Researcher: The site on this HPt domain-containing protein from Pasteurellaceae is a helical surface rich in acidic side chains, beside an N-terminal loop. A nanobody must cover it without paying too much to strip water from those charges.

The target is: MEYNMNKYEALGRYVEAKEELEKLQRTREIFAVKMSEQVHSLQGKGAKNLQRIASEMAETLEKFNECNEKCADLVEQVNEYAEICGRLKVS

The starting nanobody is: QLQLVESGGGLVQAGGSMRLSCAASGTRLNYALGWHRQAPGKQRELVAKIKVVFTDYDDSVKGRFTISRDNTKNTVYLQMNSLKVEDTAVYYCAASRASGREFAYWGQGTQVTVSS

Folding the sequences together gives this model.
């Protein structure tokens, strides 16, 4: 395993990547909460309303998935920088 | 899904240089990229791989080959210097999924032939 980055540069990149990860994790949580609300709104509805709500849930899930993929990318970045600069890894 | 297209192969004299390129299409890259090669009658072998910043090389190419990536173009490169006849092979670009970490996506391959 080889790399061309000193500990000071890696620390700066670690902090930046970790801050962005935390921001995206909060956004992902917002979509998770919205999906929970959408699930609750299915009760006592007729077929047209159920179709609309289901469509809205699919859109929210897509946004959640996109956000989660970005989180996975940042976890990889944070953990490589962490190894260089001696900081804790994330999951 | 992710598609990988290699370019830059061909015929080169021993001692020469060559640069291979691999353009990734589809979704954004968020996993390891690498180059493998297969000579006739031999098993495919890892030549070089790169993650975010970490690289790893087969001992036979250390100091001669350099892997790099350009995330703005979704492209991985292999700079091959001081080429030897034993470097003759089909070179494959490969990508791993973020989960599993095994190389699951492969290009079609590009022939590199080093003549003495």
């Amino acid at each position: 395993m080889e790399y061309n980055m000193n500990k000071y540069e890696a620390l700066g990149r670690y902090v930046e990547a970790k801050e962005e990860l935390e921001k995206l994790q909060r956004t992902r949580e917002i979509f998770a909460v919205k999906m929970s609300e959408q699930v609750h709104s299915l009760q006592g509805k007729g077929a047209k309303n159920l179709q609309r709500i289901a469509s809205e849930m699919a859109e929210t899930l897509e946004k959640f998935n996109e956000c989660n993929e970005k989180c996975a990318d940042l976890v990889e970045q944070v953990n490589e920088y962490a190894e260089i600069c001696g900081r804790l890894k994330v999951s | 899904q992710l598609q990988l297209v290699e370019s830059g192969g061909g015929l080169v004299q021993a001692g020469g240089s060559m640069r291979l390129s691999c353009a990734a299409s589809g979704t954004r890259l968020n996993y390891a990229l690498g180059w493998h090669r297969q000579a006739p009658g031999k098993q495919r072998e890892l030549v070089a791989k790169i993650k975010v910043v970490f690289t790893d090389y087969d001992d036979s190419v250390k100091g001669r080959f350099t892997i790099s990536r350009d995330n703005t173009k979704n492209t991985v490169y292999l700079q091959m210097n001081s080429l030897k006849v034993e470097d003759t092979a089909v070179y494959y670009c490969a990508a791993s999924r973020a989960s599993g970490r095994e190389f699951a996506y492969w290009g079609q391959g590009t022939q590199v032939t080093v003549s003495s």

Modeller: Every gain, loss or unchanged result here is computed rather than measured, as are the structures. Numbering runs sequentially along each chain, with no antibody scheme. Each design is compared with the template, the best design so far.

Researcher: Binder Phe54, in CDR2, rests against target Met1, Tyr3, Glu80, Glu83 and Ile84, and its backbone hydrogen-bonds to Glu80. What does F54R do?

Modeller: It gives a predicted loss, and the binder can no longer be placed reliably. Despite the nearby acids, arginine probably suits this partly hydrophobic patch less well than a ring does.

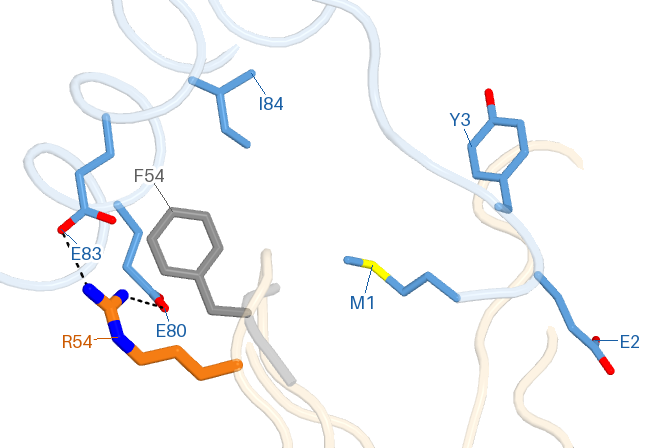
F54R, with the old side chain gray, the new one orange, and target residues including Tyr3, Glu80 and Ile84 blue. Each close-up shows one of several predicted models, with close polar atoms joined by dashes; some don't hold up in repeat predictions, and the text doesn't count them.

Researcher: Also in CDR2, Lys51 forms a salt bridge with target Glu80. Binder Val52 contacts target Glu76, Gln77 and Glu80, bonding to the last through its backbone. What about K51H/V52Q?

Modeller: The predicted loss is large, with no dependable structure. Losing a positive charge or a compact hydrophobic contact could be responsible, but the changes cannot be separated.

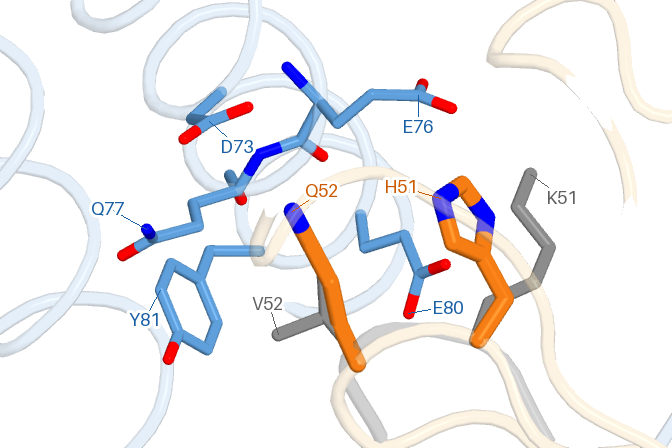
K51H/V52Q laid onto the template's pose, near target Glu76, Gln77 and Glu80.

Researcher: Arg101, in CDR3, has no lasting contact with the target. How does R101H fare?

Modeller: The prediction is essentially unchanged, so the template stays. Histidine finds no steady partner either. The salt bridge from binder Lys51 to target Glu80 disappears, suggesting that this pairing is dispensable.

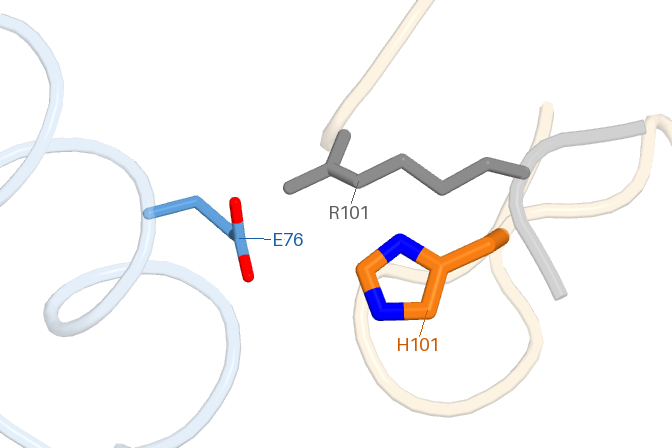
R101H, shown with target Glu76.

Researcher: And F54K, replacing the ring that lies against target Met1, Tyr3 and Ile84?

Modeller: That is a predicted loss, and the placement is uncertain. Like arginine, lysine offers a charge that apparently cannot make up for the broad nonpolar face.

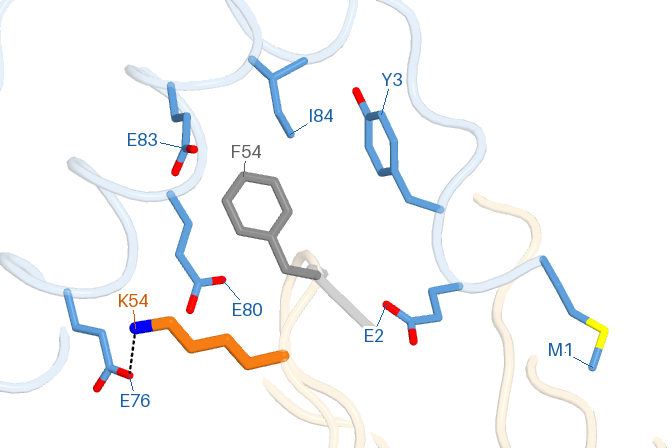
F54K among target Met1, Tyr3, Glu80, Glu83 and Ile84.

Researcher: Val53, in CDR2, hydrogen-bonds to target Glu80 through its backbone. What follows from V53Y?

Modeller: A loss is predicted, with no trustworthy contacts to inspect. Tyrosine could make the same backbone bond, so its bulk or its effect on loop shape may be the trouble.

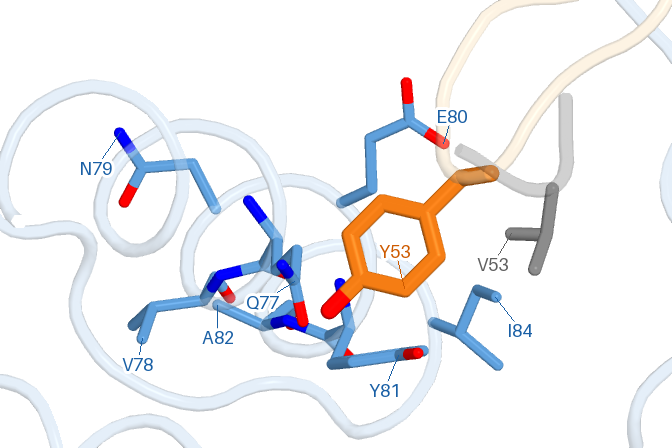
V53Y laid onto the template's pose, near target Glu80, Tyr81 and Ile84.

Researcher: Thr55, in CDR2, hydrogen-bonds to the backbone of target Glu2 through both its backbone and its side chain. What about T55N?

Modeller: It comes out about level and is not kept. The binder sits differently, however, with Asn55 just grazing target Arg13, so this does not show that asparagine can do threonine's job.

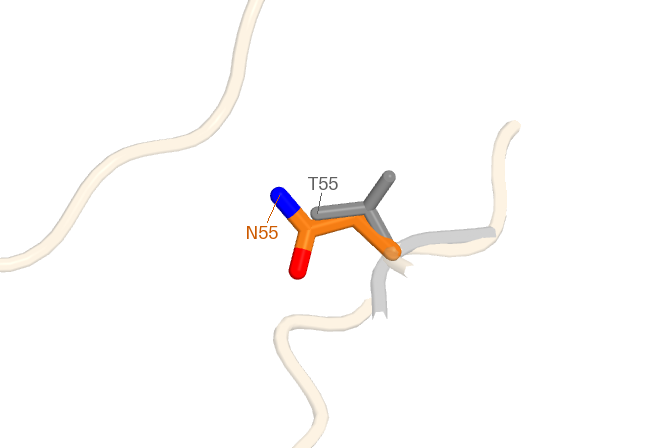
T55N with the old binder laid onto the new pose, and no target residue close enough to draw.

Researcher: Asn30, in CDR1, lies against target Asp73. What happens with N30R?

Modeller: The effect is neutral, and the template stands. Arg30 only brushes target Glu69. Binder Tyr31 gains a hydrogen bond to target Glu80, and binder Val53 meets target Met5. Meanwhile the binder loses its Arg28 and Lys51 salt bridges and Thr55's side-chain bond, so these shifts may cancel.

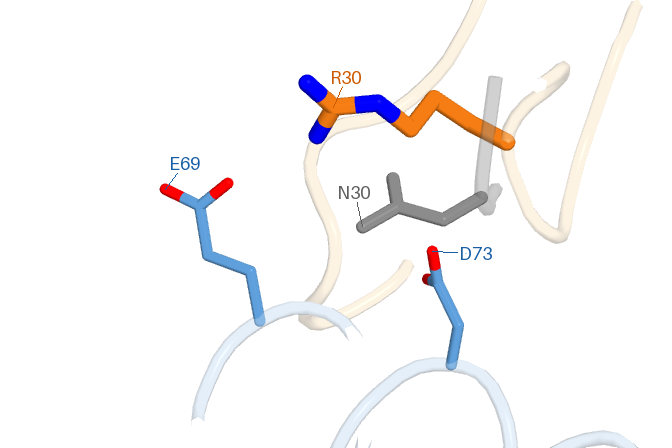
N30R beside target Glu69 and Asp73.

Researcher: How does F54N do, changing the ring that spans target Tyr3 and Ile84?

Modeller: It brings a predicted loss and no settled binding mode. A neutral polar residue falls short as the charged ones do, which points to the missing ring as the likely cause.

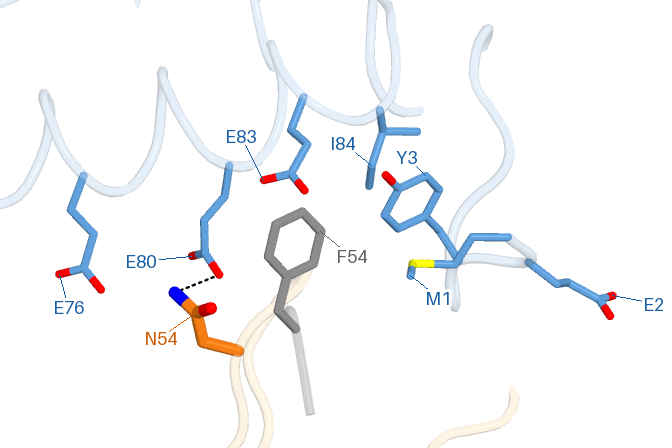
F54N with target Met1, Tyr3, Glu80 and Ile84.

Researcher: What about T55I, at the threonine bonded to the backbone of target Glu2?

Modeller: This is a predicted gain and becomes the template. Ile55 keeps the bond between backbones and, lacking a hydroxyl, leans against Glu2 instead. Its branched hydrocarbon probably covers the glutamate's carbon atoms, since even acidic residues offer some nonpolar surface.

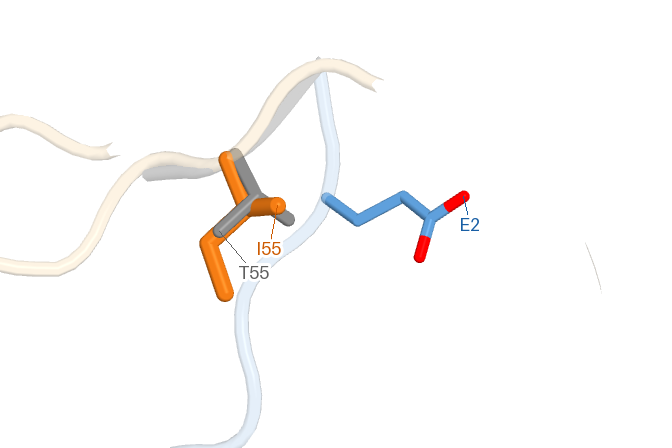
T55I next to target Glu2.

Researcher: On this template, binder Phe54 still contacts target Met1, Tyr3, Glu80, Glu83 and Ile84. What does F54K do here?

Modeller: It causes a large predicted loss, leaving the complex poorly defined. The neighbouring isoleucine does not appear to compensate for the ring.

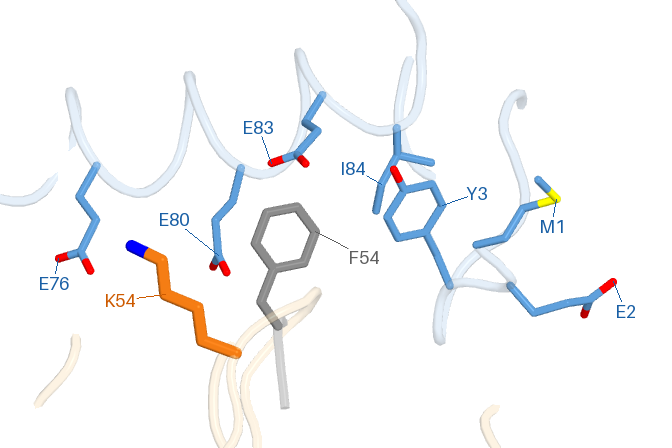
F54K near target Met1, Glu2, Tyr3 and Ile84.

Researcher: Tyr57, in CDR2, sits against target Glu2. How about Y57F?

Modeller: There is no appreciable difference, and tyrosine stays. Phenylalanine makes the same contact, so the hydroxyl seems to add little.

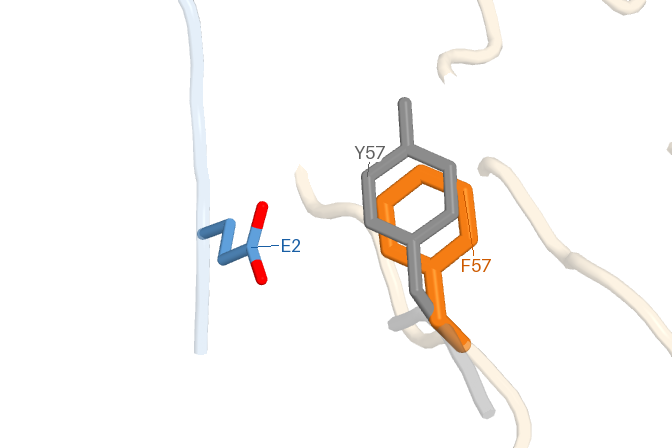
Y57F alongside target Glu2.

Researcher: L29E/Y57H changes that same tyrosine together with Leu29 in CDR1, which skims target Asp73. What is the result?

Modeller: The pair yields a predicted gain and is carried forward. Glu29 has no steady contact, and His57 touches target Glu2 only lightly. Elsewhere, binder Asn30 hydrogen-bonds to target Gln77, binder Arg97 meets target Asp73, and binder Lys51 contacts target Glu76 while losing its Glu80 salt bridge. The loops may settle differently, but this design credits neither change alone.

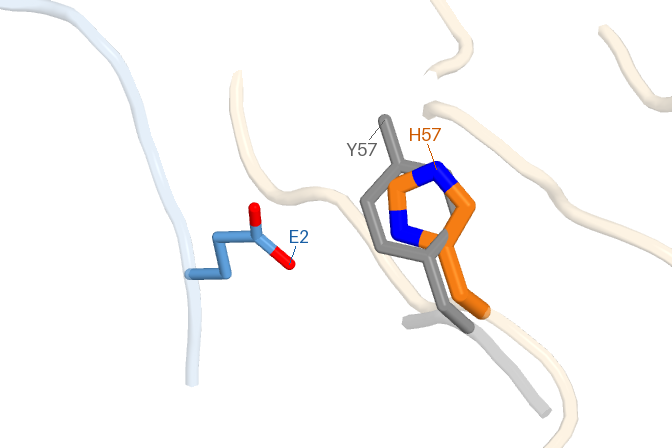
The Y57H change with target Glu2.

Researcher: Ala98, in CDR3, makes glancing contact with target Asp73 and Glu76. What does A98L do?

Modeller: A large predicted gain makes it the template. Leu98 lies against both residues and hydrogen-bonds to Asp73 through its backbone, while binder Asn30 leaves Asp73. The longer side chain probably fills space along the helix and helps seat the loop.

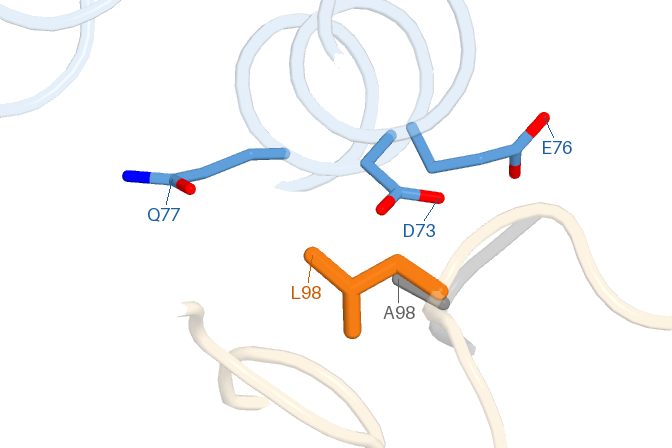
A98L beside target Asp73, Glu76 and Gln77.

Researcher: Binder Ile55 holds target Glu2. Ser99, in CDR3, now contacts target Ala72 and Asp73, bonding to Asp73 through backbone and hydroxyl. What about I55N/S99M?

Modeller: The design suffers a large predicted loss, and its orientation is unresolved. Asparagine may give up isoleucine's nonpolar contact, while methionine lacks serine's hydroxyl and needs more room. Either or both could matter.

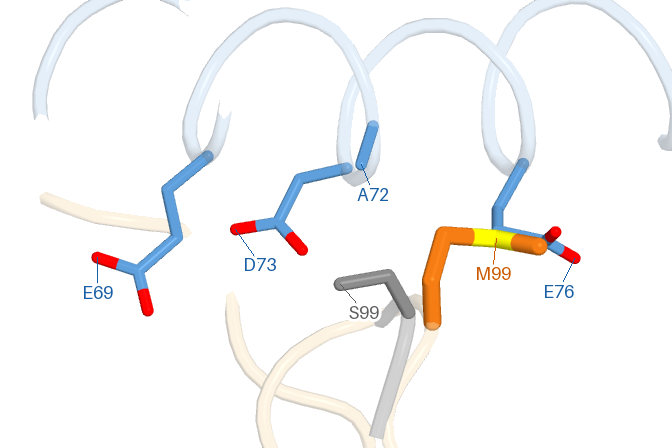
S99M, with the variant laid onto the template's pose, near target Ala72 and Asp73.

Researcher: Tyr31, in CDR1, has no persistent target contact. And Y31L?

Modeller: The prediction holds steady, and the change is not adopted. Leucine makes no lasting contact either, consistent with a position that contributes little here.

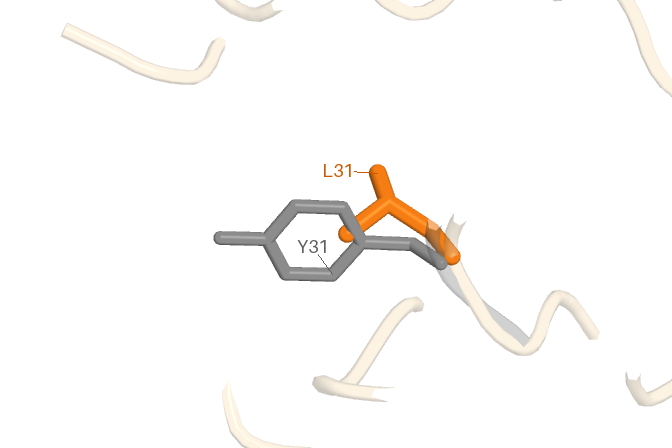
Y31L, with no target residue near enough to be drawn.

Researcher: In the current template, binder Glu29 just reaches target Lys70. What happens with E29L?

Modeller: Restoring leucine is a predicted loss, so glutamate stays. Leu29 has no regular contact, and binder Ser99 no longer nestles against target Asp73. This isolates a contribution from Glu29, perhaps through attraction to Lys70 or loop positioning, though its faint contact does not fully explain it.

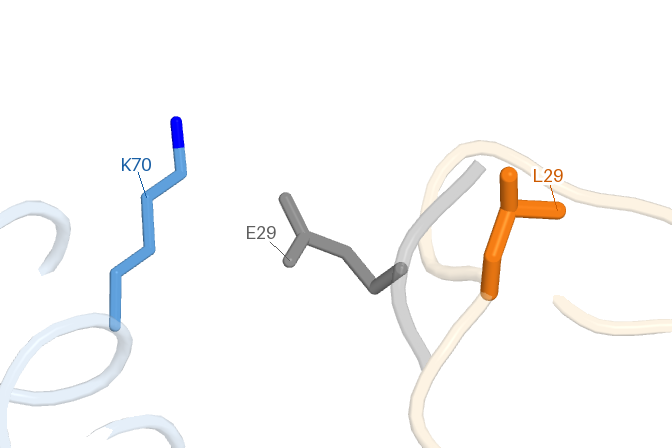
E29L near target Lys70.

Researcher: Which design ranks highest overall?

Modeller: The one carrying L29E/T55I/Y57H/A98L, with a large predicted gain over the start and a confidently modelled interface.

Its sequence is: QLQLVESGGGLVQAGGSMRLSCAASGTRENYALGWHRQAPGKQRELVAKIKVVFIDHDDSVKGRFTISRDNTKNTVYLQMNSLKVEDTAVYYCAASRLSGREFAYWGQGTQVTVSS

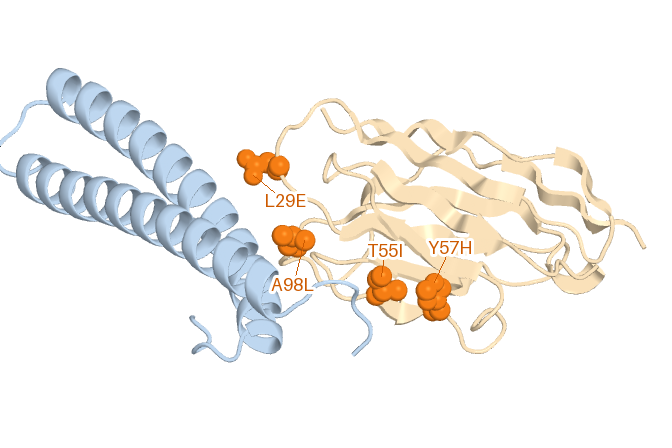
The whole final complex, with the target pale blue, the binder pale orange and side chains differing from the start as orange spheres.

Researcher: What does this target want from a binder?

Modeller: The predictions favor backbone hydrogen bonds to its acids, with nonpolar side chains alongside. In CDR2, the backbones of Val52, Val53 and Phe54 engage target Glu80. Phenylalanine at 54 bridges the target's N-terminal loop and helix, compact valine suits 53, and isoleucine suits 55, against target Glu2.

In CDR3, the favored arrangement centres on target Asp73, with a salt bridge from Arg97, hydrophobic bulk from Leu98 and hydrogen bonds from Ser99. Binder Lys51 pairs with target Glu76, while binder Asn30 and His57 hydrogen-bond to target Gln77 and Glu2, respectively. Glutamate is preferred over leucine at binder position 29, whereas 31 and 101 tolerate the changes tried.

The predictions argue against basic or small polar residues at 54, tyrosine at 53, and the pairs K51H/V52Q and I55N/S99M. Acidic as the site is, none of the added arginines or lysines brings a predicted gain.